# A nanobody against a Bacteroides pyrophosphokinase

The starting design is a nanobody that sits across the strands and neighboring loops of 2-amino-4-hydroxy-6-hydroxymethyldihydropteridine pyrophosphokinase from an unclassified Bacteroides. All structures and outcomes here are computed, and none is confirmed by experiment.

Target sequence: MHSCFICIGSNTYSEKNMELARKELQRFFPDIVFGKEVETKPLLFRKNLTPFHNQTGRFHSSQSSEEIKRTCKQIERQAGRMPEDKSKEIVKLDIDLVQYDDFILKPEDMQRPYMKG

Starting nanobody: QVQLVESGGGLVQAGGSLRLSCAASGNIRDYRIIGWYRQTPGSQRELVATIGYSPDNPAGNTNYVDSVKGRFTISGDNAKNTVYLQMSSLKPEDTAVYYCNLENFNGDTVRVYNYWGQGTQVTVSS

Structure prediction before any mutation:
């Protein structure tokens, strides 16, 4: 089994979408431990200054990193992403696999302030 | 500054049962994963079962490697800071040194503090 570290973010319907993420991630990854949910200011956004809600999760899985990423994308789609969301800087739900065993897959995510502990 | 003490190992015949205990003391955090690992000579340690805790889920979330599903059960007693591995229908291939691991997290789960016990031998005879 592999040690996995994920990062969850939402700036739209965030109470509902963060709850959706936690429920679905626990269904797929039964031992997941979620960190404390935090509110952060958006980085590099100009059109939508609504704060993000962010949360981390740690779990173990026998799945490949590609299988885990596909599951994360499936859960993101359940939040109802629309084609125009990107141009409006609307993030209903983002779930990223940031570390898989010793491999750091998203080094930019690991550098965000809430990721430095 | 966490200590883990395993107990409950021993010699048992195939088909038998054992219960391992992992007693934790020291700075035990509310966000943590406790795992049982096993190791045979010449091999890497293999994860067997996990239980993860948070303030929102104090009962614990569990996972198992396929080879032990239906035979092994991980559980916890938070009042005693103790995690158990109930092993049933034991097979000779379950023979190994069993280690307890604690992953302590800060509240954002970004920083991980790892602790290991010294291990307990389980020997399953045919």
């Amino acid at each position: 089994m592999h040690s996995c570290f994920i990062c969850i973010g939402s700036n739209t319907y965030s109470e509902k979408n963060m709850e959706l993420a936690r429920k679905e991630l626990q269904r797929f990854f039964p031992d997941i431990v979620f960190g404390k949910e935090v509110e952060t200011k958006p980085l590099l956004f100009r059109k939508n200054l609504t704060p993000f809600h962010n949360q981390t999760g740690r779990f173990h899985s026998s799945q490949s990193s590609e299988e885990i990423k596909r599951t994360c994308k499936q859960i993101e789609r359940q939040a109802g992403r629309m084609p125009e969301d990107k141009s409006k800087e609307i993030v209903k739900l983002d779930i990223d696999l940031v570390q898989y065993d010793d491999f750091i897959l998203k080094p930019e995510d690991m550098q965000r302030p809430y990721m430095k502990g | 500054q966490v200590q883990l003490v395993e107990s409950g190992g021993g010699l048992v015949q195939a088909g038998g049962s054992l219960r391992l205990s992992c007693a934790a003391s020291g700075n035990i955090r509310d966000y943590r994963i406790i795992g049982w690992y096993r190791q045979t000579p010449g091999s890497q340690r293999e994860l067997v079962a996990t239980i993860g805790y948070s303030p929102d889920n104090p009962a614990g979330n569990t996972n198992y490697v396929d080879s032990v599903k239906g035979r092994f059960t991980i559980s916890g007693d938070n009042a005693k800071n103790t995690v158990y591995l109930q092993m049933s229908s034991l097979k000779p291939e379950d023979t190994a040194v069993y280690y307890c691991n604690l992953e302590n997290f800060n509240g954002d789960t970004v920083r991980v503090y790892n602790y290991w016990g010294q291990g307990t031998q389980v020997t399953v005879s045919s």

Numbering runs sequentially along each chain, without an antibody scheme. The binder's Ile33, in CDR1, lies against target Val33, Arg58 and His60, while its Thr50, in CDR2, hydrogen-bonds to target Asp31. CDR3 makes backbone hydrogen bonds to target Lys36, Thr56 and Arg58. Every edit is made to the binder's working design, the best one so far.

## The surface around target Val33 and Arg58

Round 1 puts lysine in place of Ser54 and serine in place of Phe105, and the pair is predicted to diminish binding sharply. Ser54 only grazes the target, whereas Phe105 rests on target Val33 and Arg58. The variant finds no reliable pose, perhaps for want of that ring, though lysine could also be responsible.

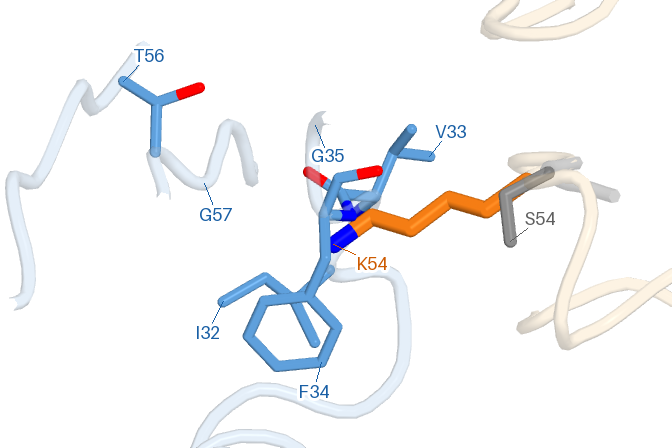
Lysine (orange) in place of Ser54 (gray), laid onto the earlier pose, with target residues including Val33 and Phe34 in blue. Throughout, dashed lines are the polar contacts of just the one model drawn; the text follows the consensus of the predictions, so the two can differ.

In round 2, glutamine in place of Glu103 with leucine in place of Val110 is computed to be unfavorable. Position 103 stays in light contact. Leucine keeps valine's backbone bond to target Arg58 and its packing against target Phe5, but trades target Met115 for Met110, possibly a poorer fit.

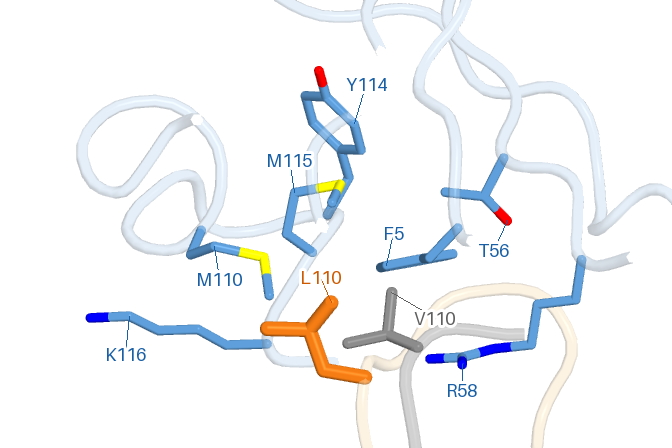
Leucine in place of Val110, near target Phe5, Met110 and Met115.

Round 3 tries alanine in place of Ile33, and the modelled interaction gets much weaker, with no dependable placement. A lone methyl presumably cannot span target Val33, Arg58 and His60 as isoleucine does.

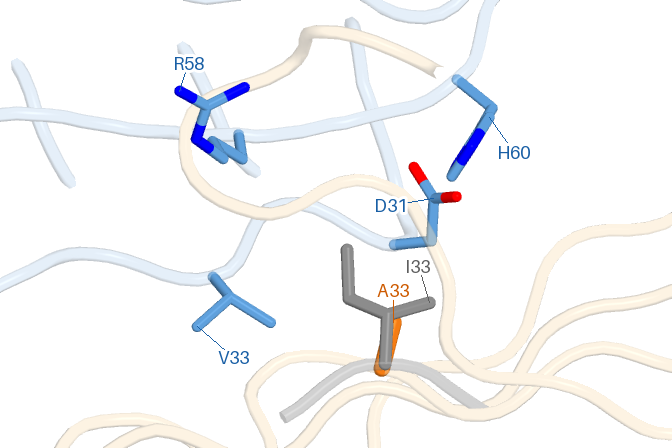
Alanine in place of Ile33, laid onto the earlier pose beside target Val33, Arg58 and His60.

Leucine in place of Arg111, in round 4, leaves predicted binding about level and is not kept. Arginine brushes target Lys116 and leucine brushes target Arg58, so neither seems to contribute much. Contacts elsewhere in CDR3 are both gained and lost.

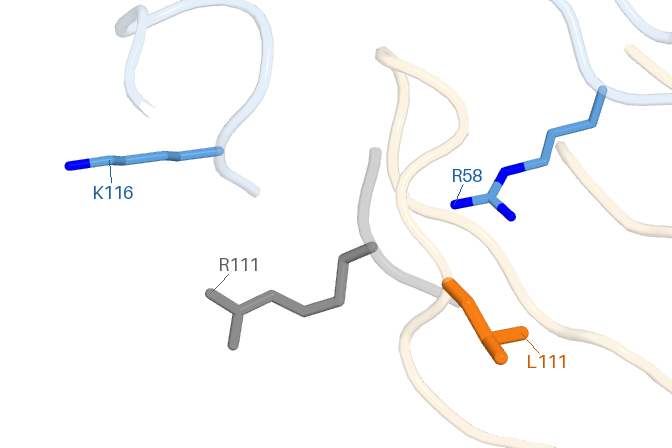
Leucine in place of Arg111, with target Arg58 and Lys116.

## CDR2 and the patch at target Phe5

Round 5 places isoleucine in place of Gly52, which is computed to be highly unfavorable. Glycine sits just within reach of target Asp31 and Val33, and the variant cannot be placed with confidence. There may be no room for a branched side chain, or the backbone may need glycine's flexibility.

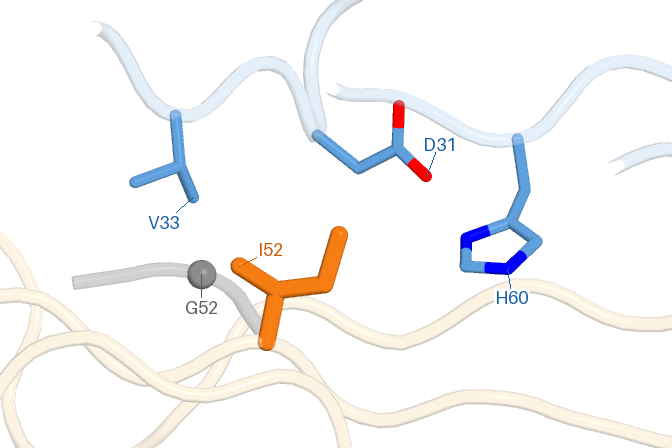
Isoleucine in place of Gly52, by target Asp31, Val33 and His60.

Round 6 combines isoleucine in place of Gly52 with asparagine in place of Asp108, and predicted binding falls steeply. The pose is too uncertain to follow Asp108's backbone bond to target Thr56. Since isoleucine alone does comparable damage, this says little about asparagine.

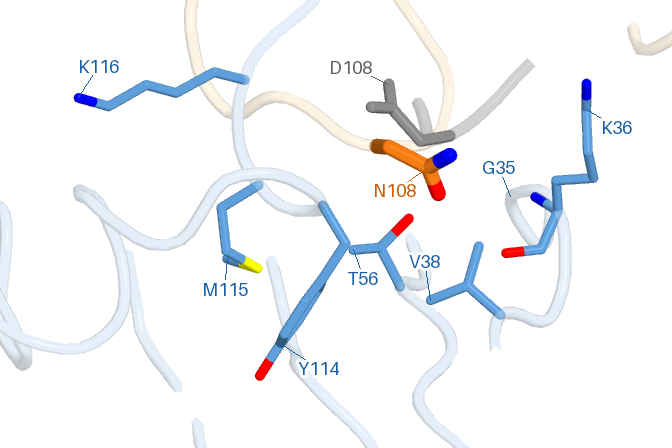
Asparagine in place of Asp108, near target Lys36, Thr56 and Tyr114.

With tyrosine in place of Arg32 and isoleucine in place of Val110, round 7 makes the modelled interaction far weaker. Arg32 skims target Val33, while Val110 nestles against target Phe5 and Met115. Extra bulk might crowd that patch, but without a trustworthy pose either edit remains suspect.

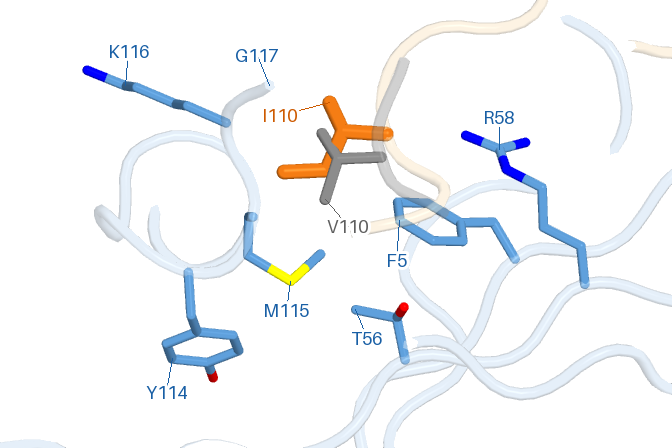
Isoleucine in place of Val110, facing target Phe5, Arg58 and Met115.

Round 8, aspartate in place of Tyr53 and leucine in place of Val110, is predicted to diminish binding greatly. No clear pose emerges, although the same leucine allows one in round 2. That casts some suspicion on aspartate, which puts a charge where tyrosine lightly meets the target's nonpolar Val33.

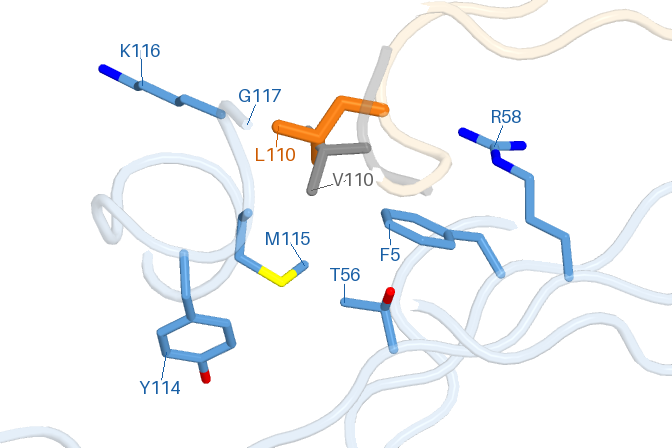
Leucine in place of Val110, among target Phe5, Tyr114 and Met115.

## CDR3 along the target's strands

Round 9 tries valine in place of Thr109, which is predicted to boost binding and enters the working design. Exchanging hydroxyl for methyl gives up a hydrogen bond to target Thr56, keeps the contacts with target Arg58, and adds packing along target Val33, Phe34 and Gly35. Elsewhere, binder Tyr31 gains packing and binder Asn61 loses hydrogen bonds. The benefit may come from how the loop settles more than from hydrophobicity itself.

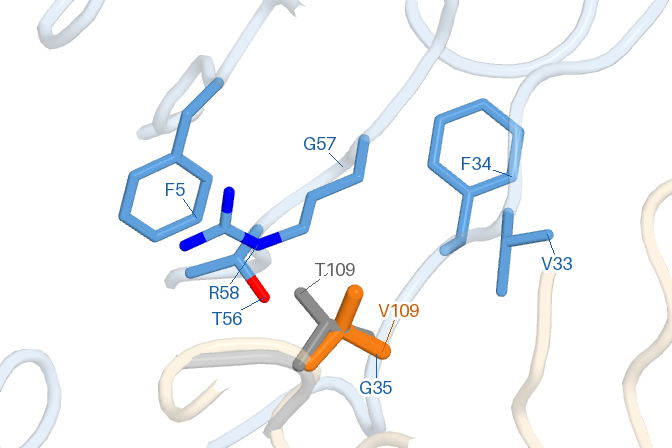
Valine in place of Thr109, beside target Val33, Gly35, Thr56 and Arg58.

In round 10, leucine in place of Glu103 and aspartate in place of Gly107 are together computed to be very unfavorable. Glu103 lies loosely by target Ser3 and His60, and Gly107 pairs backbone to backbone with target Lys36. That pairing may need glycine's geometry, though the variant's unsettled pose cannot show this.

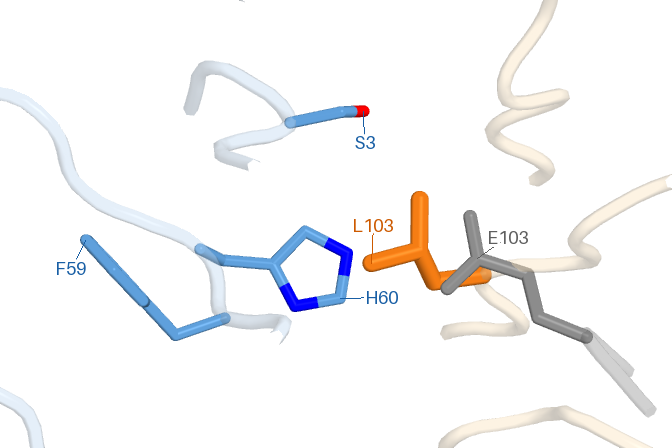
Leucine in place of Glu103, near target Ser3, Phe59 and His60.

## Beside target Asp31 and His60

Round 11 brings serine in place of Thr50 and tyrosine in place of Glu103, and the modelled interaction weakens severely, leaving no convincing pose. Threonine hydrogen-bonds to target Asp31 and presses against it and target His60. Serine lacks the methyl, while tyrosine adds a large ring near the same histidine; either could matter.

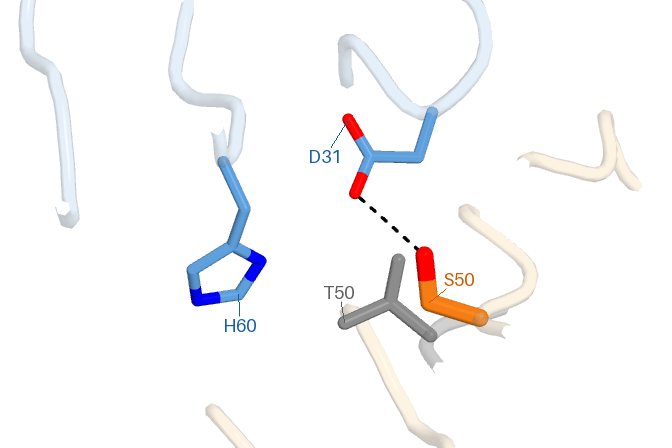
Serine in place of Thr50, with target Asp31 and His60.

Lysine in place of Thr50, in round 12, is predicted to diminish binding drastically. A salt bridge to target Asp31 is chemically plausible, yet no reliable complex results. The long chain probably cannot fit where compact threonine does.

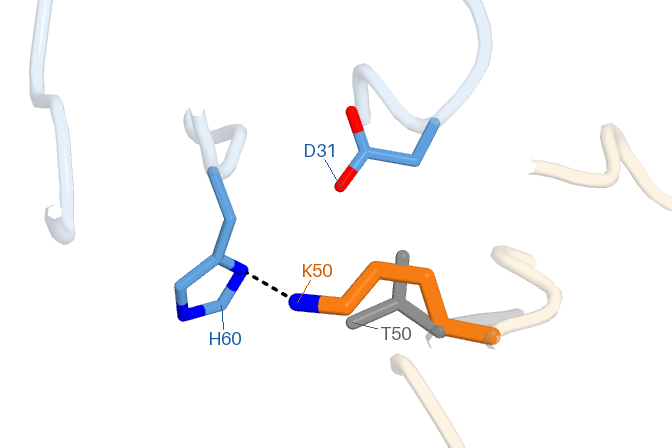
Lysine in place of Thr50, next to target Asp31 and His60.

Round 13 puts valine in place of Ile33 and is computed to be strongly unfavorable. Removing just one carbon leaves the pose in doubt. Together with alanine's result, this suggests that bridging target Val33, Arg58 and His60 takes isoleucine's full reach.

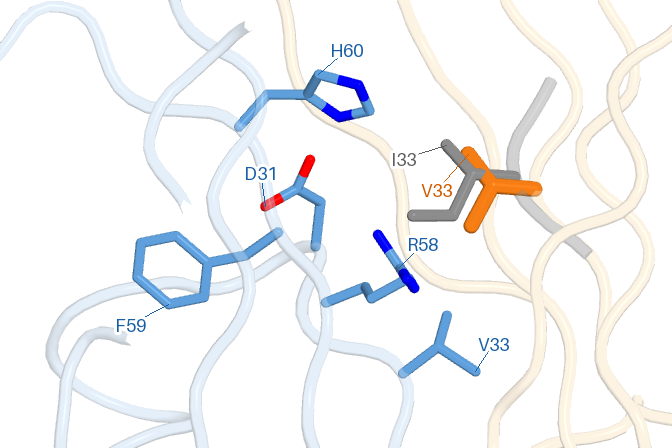
Valine in place of Ile33, among target Val33, Arg58 and His60.

## CDR3 and the target's C-terminal segment

Round 14 pairs glycine in place of Ser54 with asparagine in place of Asp108; the modelled interaction gets stronger, and both join the working design. Position 54 loses its faint contacts. Asparagine keeps the backbone bond to target Thr56 and adds hydrogen bonds to the backbone of target Tyr114 and Met115, while binder Asn106 and Asn61 gain bonds to target Gly117 and Gln26, respectively. Unlike a carboxylate, an amide can donate to backbone carbonyls, which may explain the gain, though glycine's share is unknown.

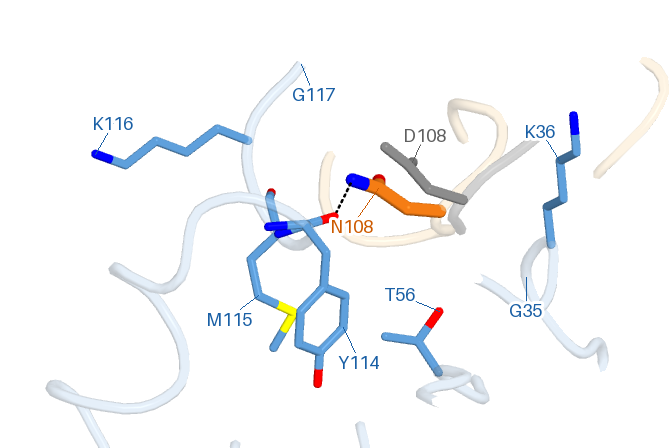
Asparagine in place of Asp108, with target Thr56, Tyr114, Met115 and Gly117.

Serine in place of Val109, in round 15, is computed to be roughly neutral, so valine stays. Serine holds the backbone bond to target Arg58 but loses the packing, while binder Asn108 finds new contacts with target Gly35 and Lys36. That rearrangement may compensate, so a nonpolar side chain appears optional here.

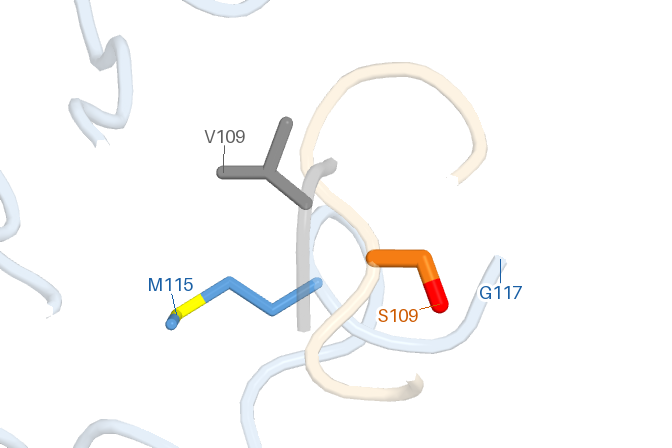
Serine in place of Val109, with the old binder laid onto the new pose near target Met115 and Gly117.

## The CDR1 and CDR2 side

Round 16 tries valine in place of Ile34 and isoleucine in place of Tyr53; predicted binding hardly moves, and neither is kept. Position 34 has no consistent target contact before or after, and isoleucine grazes target Val33 much as tyrosine does.

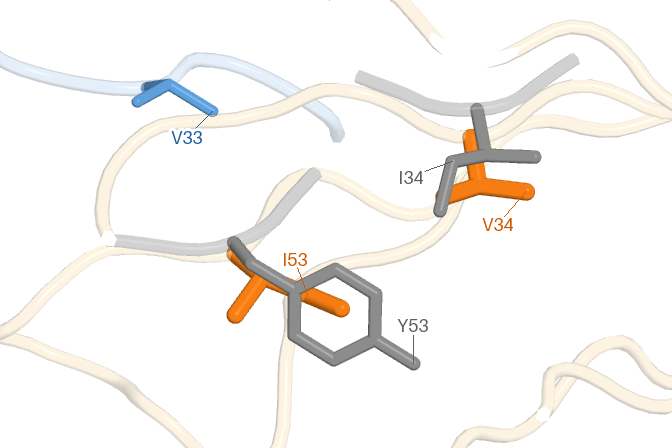
Isoleucine in place of Tyr53 and valine in place of Ile34, with target Val33.

In round 17, isoleucine in place of Thr50 makes the modelled interaction much weaker. It still lies against target Asp31 and His60 but cannot hydrogen-bond to the aspartate, and binder Tyr31, Ile33 and Asn63 each lose some packing. The site seems to need both threonine's hydroxyl and its modest size.

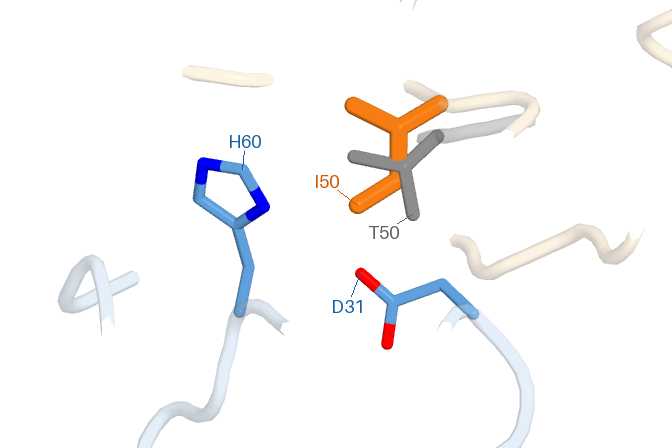
Isoleucine in place of Thr50, against target Asp31 and His60.

## The interface as a whole

The best design is that of round 14, with glycine in place of Ser54, asparagine in place of Asp108 and valine in place of Thr109. It is predicted to bind far better than the start, with a confidently modelled interface.

Final nanobody: QVQLVESGGGLVQAGGSLRLSCAASGNIRDYRIIGWYRQTPGSQRELVATIGYGPDNPAGNTNYVDSVKGRFTISGDNAKNTVYLQMSSLKPEDTAVYYCNLENFNGNVVRVYNYWGQGTQVTVSS

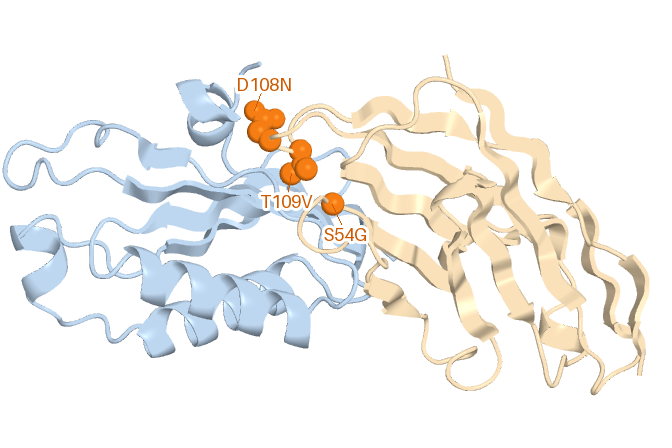
The final complex, with the target pale blue, the binder pale orange and the side chains that differ from the start as orange spheres.

The predictions favor a close fit around target Asp31, Val33, Arg58 and His60, with isoleucine's nonpolar reach at binder position 33, threonine's compact hydrogen-bonding side chain at 50 and glycine at 52. They also favor keeping the backbone hydrogen bonds of binder residues 107 to 110, with a small side chain at 109, where valine beats threonine and serine later matches valine. On the weaker evidence of paired edits, they prefer an amide at 108 facing the target's C-terminal backbone, valine at 110 against target Phe5 and Met115, and retaining binder Phe105 and Gly107.

Binder positions 34, 53 and 111 appear to tolerate the aliphatic replacements tried. The changes to avoid, by these predictions, are shortening the binder's Ile33, adding bulk at its Gly52, and replacing its Thr50 with a long charged or purely nonpolar side chain.